Engineer: A histidine sits in a loop of our target, the bacterial XisI protein, facing a nanobody binder.

The target sequence is: MDKLNQYQTIIQDLLLEHAKTKPAYGDIEVDVSFDAERHHYQIWHTGWLQKRWVHHCPMHFTIRNNKIWLLANSTEYDLAQELVEQGVPKQDIVLGFHPSYMRELSDYAVG

The starting nanobody is: QVQLQESGGGLVQPGGSLRLSCIASGRTFIINVMGWFRQVPGKERTFVSGIDVNVGLTYYVNSVKGRFTISRDRAKNTVYLQMNSLKPEDTAVYYCAAAEQGRDFDYWGQGTQVTVSS

Predicted structure:
Amino acid sequence: MDKLNQYQTIIQDLLLEHAKTKPAYGDIEVDVSFDAERHHYQIWHTGWLQKRWVHHCPMHFTIRNNKIWLLANSTEYDLAQELVEQGVPKQDIVLGFHPSYMRELSDYAVG
Amino acid sequence: QVQLQESGGGLVQPGGSLRLSCIASGRTFIINVMGWFRQVPGKERTFVSGIDVNVGLTYYVNSVKGRFTISRDRAKNTVYLQMNSLKPEDTAVYYCAAAEQGRDFDYWGQGTQVTVSS
Repeated sequence: MDKLNQYQTIIQDLLLEHAKTKPAYGDIEVDVSFDAERHHYQIWHTGWLQKRWVHHCPMHFTIRNNKIWLLANSTEYDLAQELVEQGVPKQDIVLGFHPSYMRELSDYAVG
Repeated sequence: QVQLQESGGGLVQPGGSLRLSCIASGRTFIINVMGWFRQVPGKERTFVSGIDVNVGLTYYVNSVKGRFTISRDRAKNTVYLQMNSLKPEDTAVYYCAAAEQGRDFDYWGQGTQVTVSS
């Protein structure tokens, strides 16, 4: 099986499942945004919370060099571990928003 | 603006234990990672351990892995470093540090001295 296609399917399914949960407060829409040609997979929160316009991307994956890069996670969900539970080897997962010297100290890939 | 306050340093014998604490205050919601660095006189500050405060993923340099445990109490905006089986080479000033997502550590405490000596 093509690794790229497998990883794309895993990411899309994971984000679709997370998108079923709405924020507890506010009039917030939850949308997925998938660009399979450029390999960007995102969840977006948009809407009003009282007097503030929310425009926020809590989850963002990309695929680079046959590895899954986690570009944003502002949630309490351990998205990297969720990928592992779906069969992605830790060495194919990069926590892109952590400094590289910290990535060298984890079981996940440096890049 | 984020402020960090360390506590728990002191003098201990080899093989002993200490627990460091670091309380974050101010705009703590922007913090992604908290951690500990240490510095001996005449040398640069080096990373010891870190924790992603949102998901709880922990990081350790090899020289402390298995002896030190980092943990967090999200309700108190506090991280702890439990230091067991201390060695003389662990002697240093320990600094708490914090980083926003996608940034290197930019927030620092004042440091707390840890001395491991008989």

Analyst: Every structure and binding effect here is a model prediction, and none is an experimental finding.

Engineer: Do N32Y in the binder's CDR1 loop and V55Y and Y59G in CDR2 strengthen, weaken or preserve binding?

Analyst: They weaken it greatly, by this estimate. Originally, binder N32 and Y59 hydrogen-bond to that histidine, target H98. Y59 also rests against target M102, L105 and S106, and V55 against target D78. No reliable pose emerges, so blaming the lost contacts is only an inference.

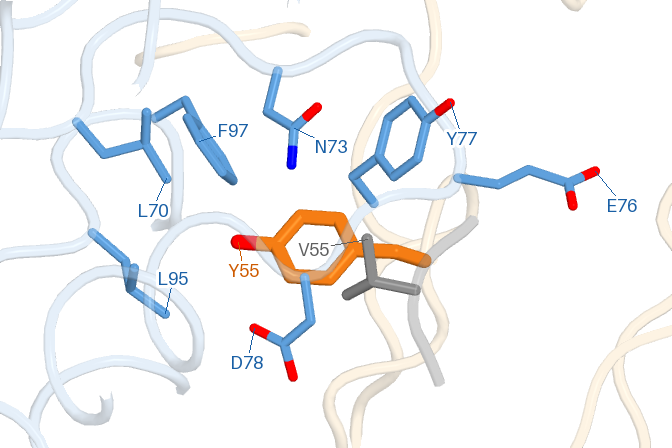
V55Y near target E76 and D78, with the old side chain gray, the new orange and target residues blue. These views use one predicted model apiece and draw its polar contacts as dashes; only those that persist from model to model count as bonds in the text.

Engineer: G102Y and D104S, in CDR3: good idea or bad?

Analyst: Bad idea; predicted binding drops sharply. Tyrosine leans on target F97 but loses glycine's backbone hydrogen bond to it. Serine gives up aspartate's bond and packing with target Y101, and binder N32 releases target H98. These lost bonds probably outweigh the new packing.

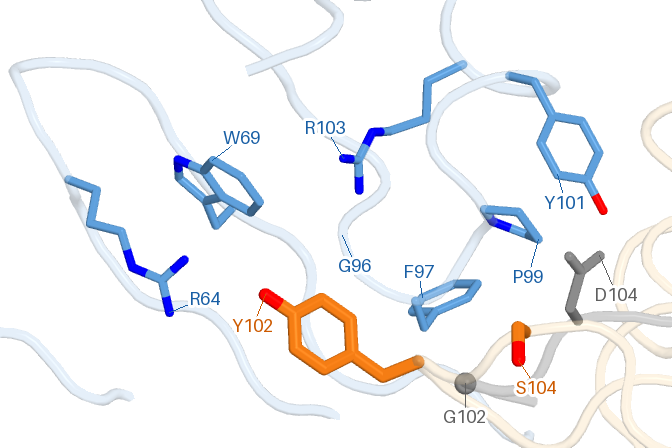
G102Y and D104S near target F97 and Y101.

Engineer: Do D52N in CDR2, Y59M and G102M improve affinity?

Analyst: No, modelled affinity falls steeply. Asparagine still bonds to target H98, and the backbone bond to target F97 survives with added packing. However, H98 loses its bonds from binder positions 32 and 59, plus an acidic neighbour, which may explain the fall.

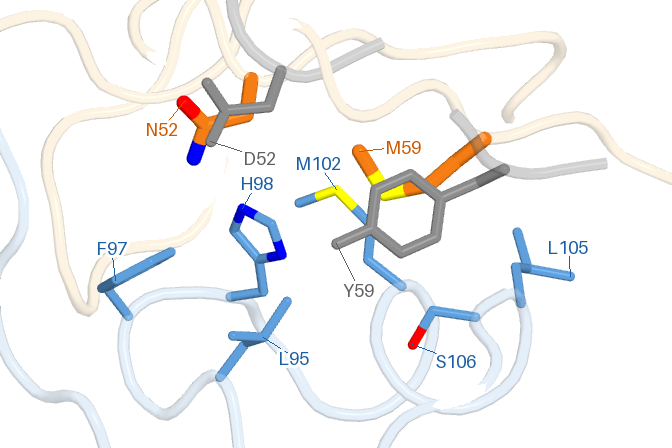
Y59M and D52N around target H98 and M102.

Engineer: What is your estimate for Q101W, G102W and F105M, all in CDR3?

Analyst: Weaker predicted binding. Binder W102 bonds to the backbone of target G96, but W101 loses glutamine's backbone partner, target N73. Methionine only grazes target Y101, where phenylalanine covered both Y101 and M102. A flexible chain seems a poor substitute for a flat ring on that helix.

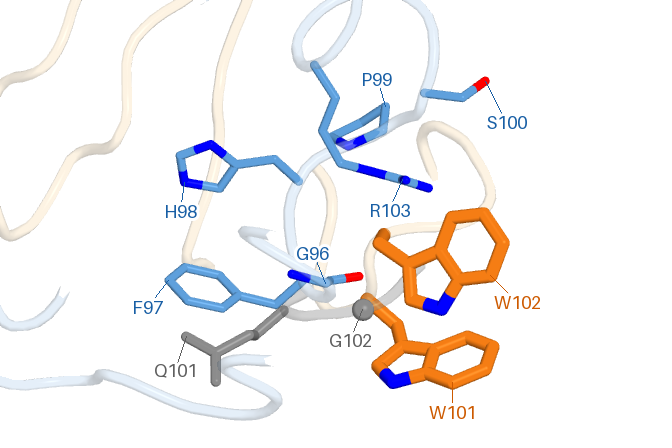
Q101W and G102W near target G96 and F97, with the old binder laid onto the new pose.

Engineer: N54K in CDR2, with Q101V and F105V: good or bad?

Analyst: Bad; computed binding is far weaker. Lysine, like asparagine, merely skims the target loop around T75. The short valines lose the bond to target N73 and the old ring's helix packing, while binder D104 stops bonding to target Y101.

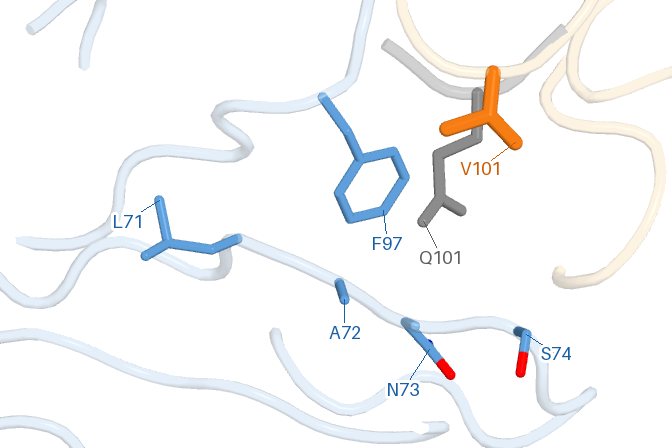
Q101V beside target A72, N73 and F97.

Engineer: Is affinity improved by D52Q, Y59M and F105S?

Analyst: No, it is predicted to drop substantially. Glutamine keeps a bond to target H98, but binder positions 32 and 59 lose theirs. Serine bonds to target Y101 as binder D104 disengages, apparently a poor trade for aromatic packing.

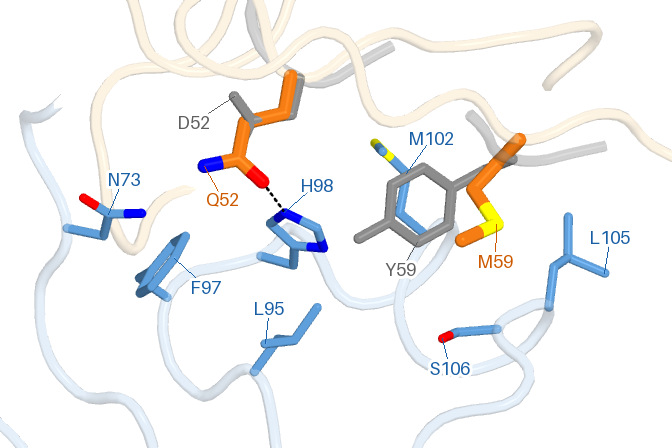
Y59M and D52Q near target F97, H98 and L105.

Engineer: Would V33W in CDR1, D52S and Y59E strengthen or weaken binding?

Analyst: Weaken it severely, by this estimate. Binder V33 and Y59 normally meet target M102, while D52 and Y59 hold target H98. Bulk and charge may disrupt that patch, but the pose is too uncertain to tell.

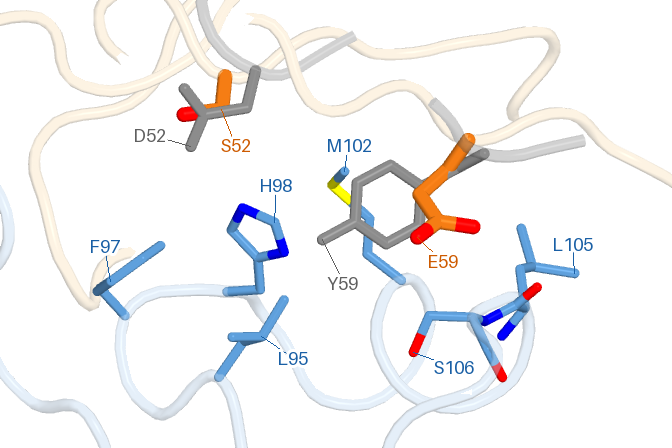
Y59E and D52S around target H98 and M102.

Engineer: D52E and V55T, with D106E in CDR3: good idea or bad?

Analyst: Good idea; predicted affinity rises, and this becomes the current lead. The longer glutamate keeps an acid bonded to target H98. Threonine loosens from target D78, which binder L57 now meets, and position 106 still has no steady contact. Binder N32 loses its H98 bond, so the contacts don't clearly explain the gain.

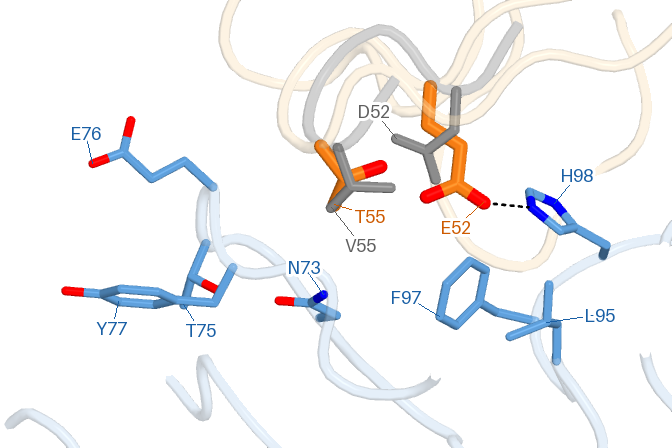
V55T and D52E near target E76 and H98.

Engineer: Does going back with E52D and T55V improve affinity?

Analyst: No, computed affinity drops, although binder N32 regains target H98 and valine takes target D78 back from L57. Since D106E stays, this step suggests that binder E52, T55 or both contribute. The current lead keeps them.

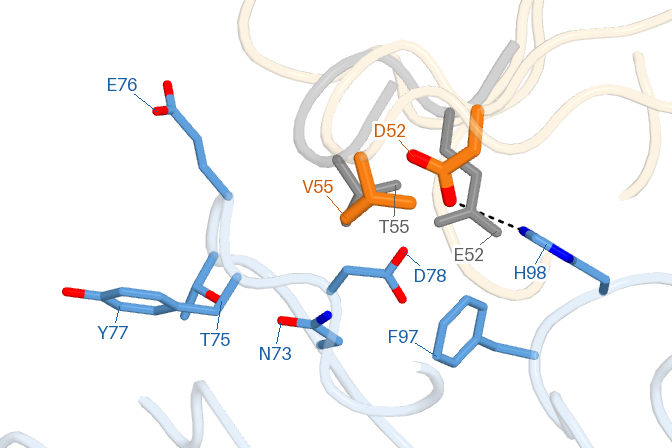
T55V and E52D near target D78 and H98.

Engineer: What do you expect from N32D and E52Y, with R103K in CDR3?

Analyst: Much weaker predicted binding, without a dependable pose. Binder N32 and R103 make only glancing contacts in the current lead, whereas E52 bonds to target H98. A bulky ring may not fit there, though this step cannot isolate it.

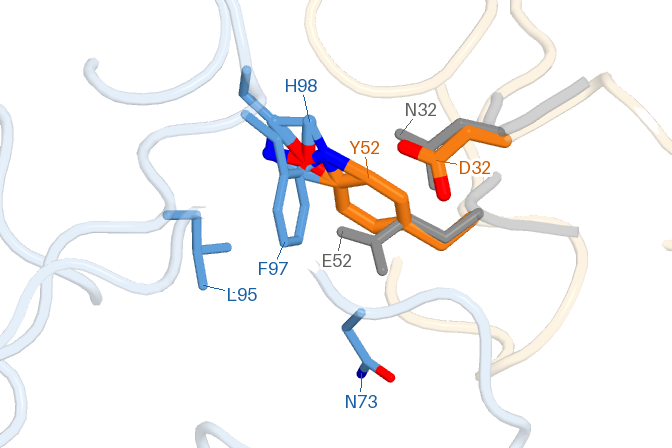
E52Y and N32D beside target F97 and H98.

Engineer: L57V in CDR2, plus R103H: good or bad?

Analyst: Good; modelled affinity rises, and both join the current lead. The smaller valine stays against target D78, histidine brushes target F97 and P99, and binder T55 settles against target E76. CDR2 may sit more snugly, but either change could be responsible.

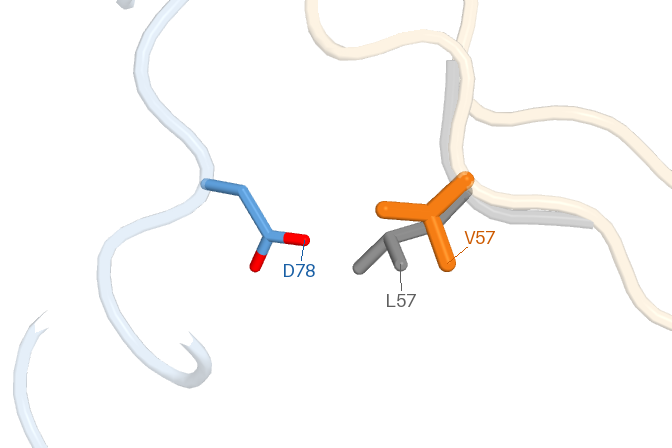
L57V beside target D78.

Engineer: Do N54T, T55V and F105M improve affinity?

Analyst: No, expected affinity falls sharply. Binder T54 takes over the contact with target E76 as V55 shifts to target D78. Methionine scarcely reaches target Y101 and M102, and new packing from framework residue F37 apparently cannot compensate.

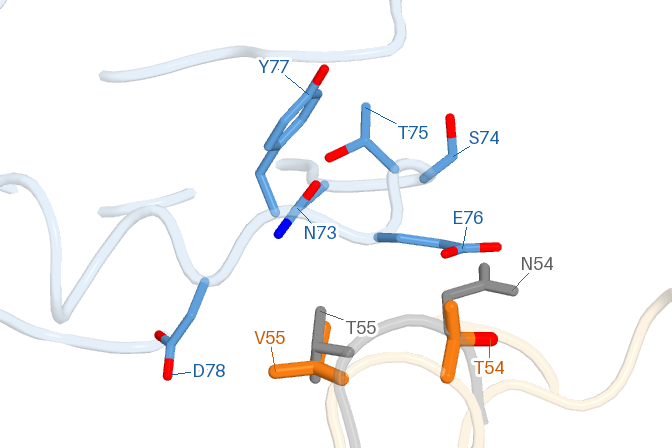
T55V and N54T near target E76 and D78.

Engineer: Do N32D and V57T strengthen, weaken or preserve binding?

Analyst: They weaken it greatly, by this estimate. Aspartate, like asparagine, only skims target F97 and H98. Threonine slips from target D78, and binder T55 and Q101 lose packing on target E76 and A72. Both changes roughly preserve shape, so charge or polarity is the likely problem.

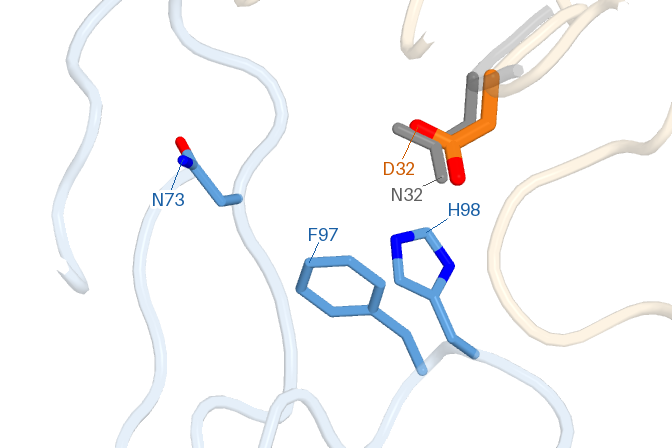
N32D near target N73, F97 and H98.

Engineer: N32V, T55R and G102Y: good idea or bad?

Analyst: Bad idea; predicted binding drops heavily. Arginine and tyrosine both bond to the target backbone around N73. But the backbone bond to target F97 disappears, valine finds no steady partner, and binder E52 loses its packing on target H98. The new bonds seem not to repay those losses.

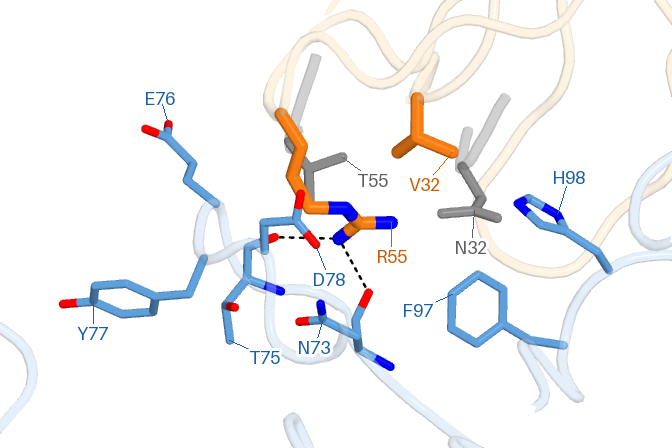
T55R and N32V near target N73, E76 and H98.

Engineer: Is affinity any better with E52D, V57L and H103K?

Analyst: No, it is modelled as far lower. Aspartate still holds target H98, and lysine stays as peripheral as histidine. Leucine leaves target D78, while binder T55 moves there from target E76. That suggests a shifted CDR2, but hardly explains so large a loss.

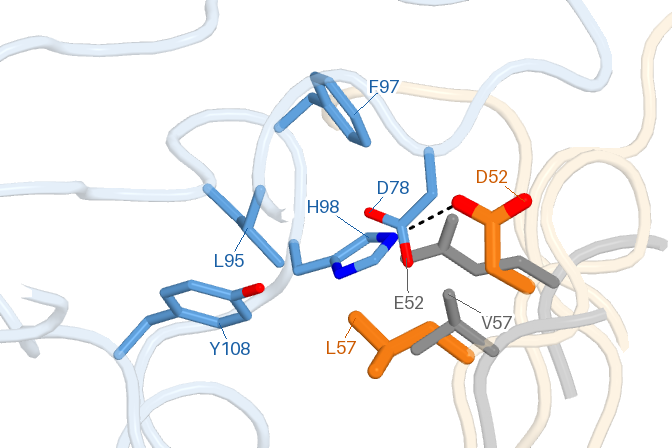
E52D and V57L near target D78, L95 and H98.

Engineer: What is your estimate for G102Y, D104V and F105M?

Analyst: Far weaker computed binding. Neither tyrosine nor valine keeps a steady contact, removing the hydrogen bonds to target F97 and Y101. Methionine only grazes Y101, so CDR3 appears to lose much of its hold.

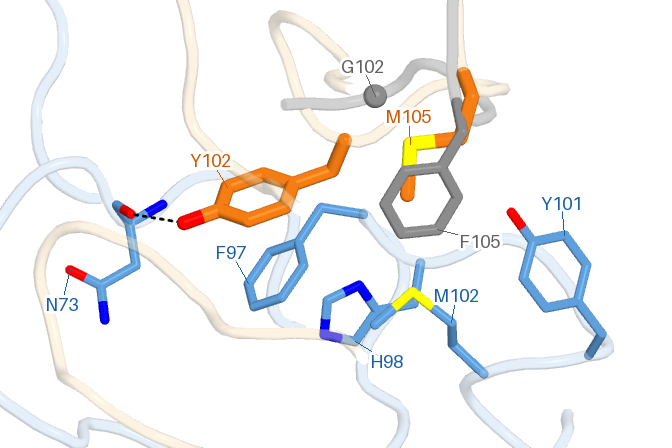
G102Y and F105M near target F97, Y101 and M102.

Engineer: V33I, with A99L and H103G in CDR3: good or bad?

Analyst: Good; predicted affinity rises, and all three enter the current lead. Isoleucine fits against target F97, H98 and M102, where valine made only light contact. Leucine reaches target P99, which alanine did not. Binder G103 now supplies the backbone bond to F97.

Elsewhere, binder F29 and F37 meet target R52 and Y101, and N32 replaces Q101 in bonding to target N73, though Y59 loses its H98 bond. Better hydrophobic filling and a flexible backbone plausibly help, but their shares cannot be separated.

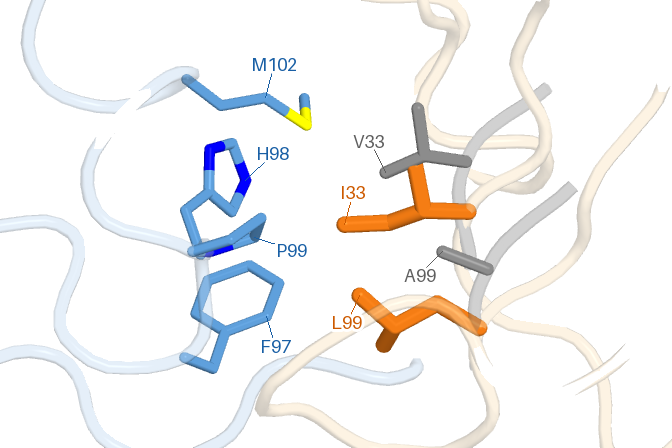
V33I and A99L near target F97, H98, P99 and M102.

Engineer: Do Q101W, G102S and G103Y improve affinity?

Analyst: No, expected affinity drops. Tryptophan gains packing on target A72 and F97, but serine has no steady partner and tyrosine loses the backbone bond to F97. Binder F29 and N32 also lose their new contacts. The glycines may permit a loop shape that larger residues resist.

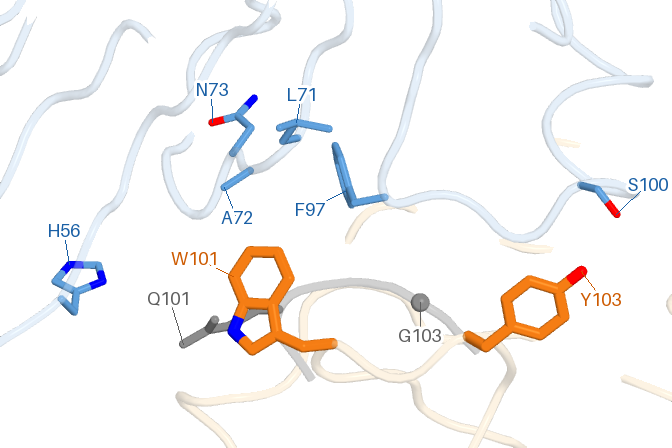
Q101W and G103Y near target A72 and F97.

Engineer: Which design comes out best overall?

Analyst: The current lead, carrying V33I, D52E, V55T, L57V, A99L, R103G and D106E. It is predicted to bind far better than the start, with a confidently modelled interface.

Its sequence is: QVQLQESGGGLVQPGGSLRLSCIASGRTFIINIMGWFRQVPGKERTFVSGIEVNTGVTYYVNSVKGRFTISRDRAKNTVYLQMNSLKPEDTAVYYCAALEQGGDFEYWGQGTQVTVSS

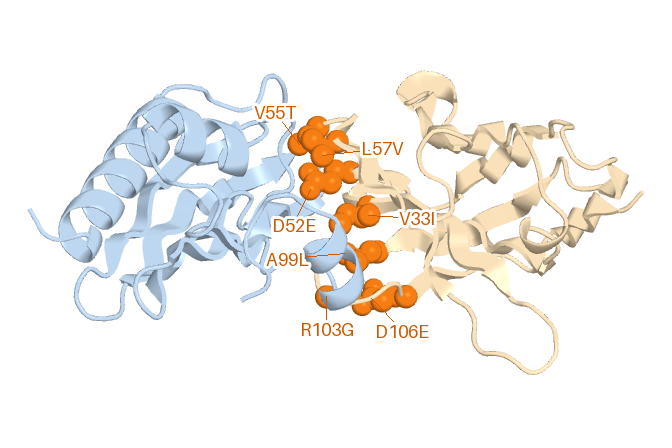
The final complex, with the target pale blue, the binder pale orange and side chains that differ from the start as orange spheres.

Engineer: So what does this target want from a binder?

Analyst: The predictions favor a hydrogen-bonding acid at target H98, surrounded by hydrophobic packing. Binder E52 supplies the acid, I33 and Y59 cover target H98 and M102, and L99 meets target P99. The helix carrying target Y101, M102 and L105 suits aromatic rings, from binder F37, F47 and F105, with D104 bonding to Y101.

They also favor a backbone bond to target F97, here from a CDR3 with glycines at 102 and 103. Along the target loop from N73 to D78, compact neutral residues fare best: binder N32 and N54 for backbone bonds, with T55 and V57 alongside.

Avoid replacing binder F105, Y59 or D104, adding bulk at 102, or putting an acid at 32. Every step that does so lowers predicted binding, even when it adds contacts, although these changes always come in groups and their individual costs remain uncertain.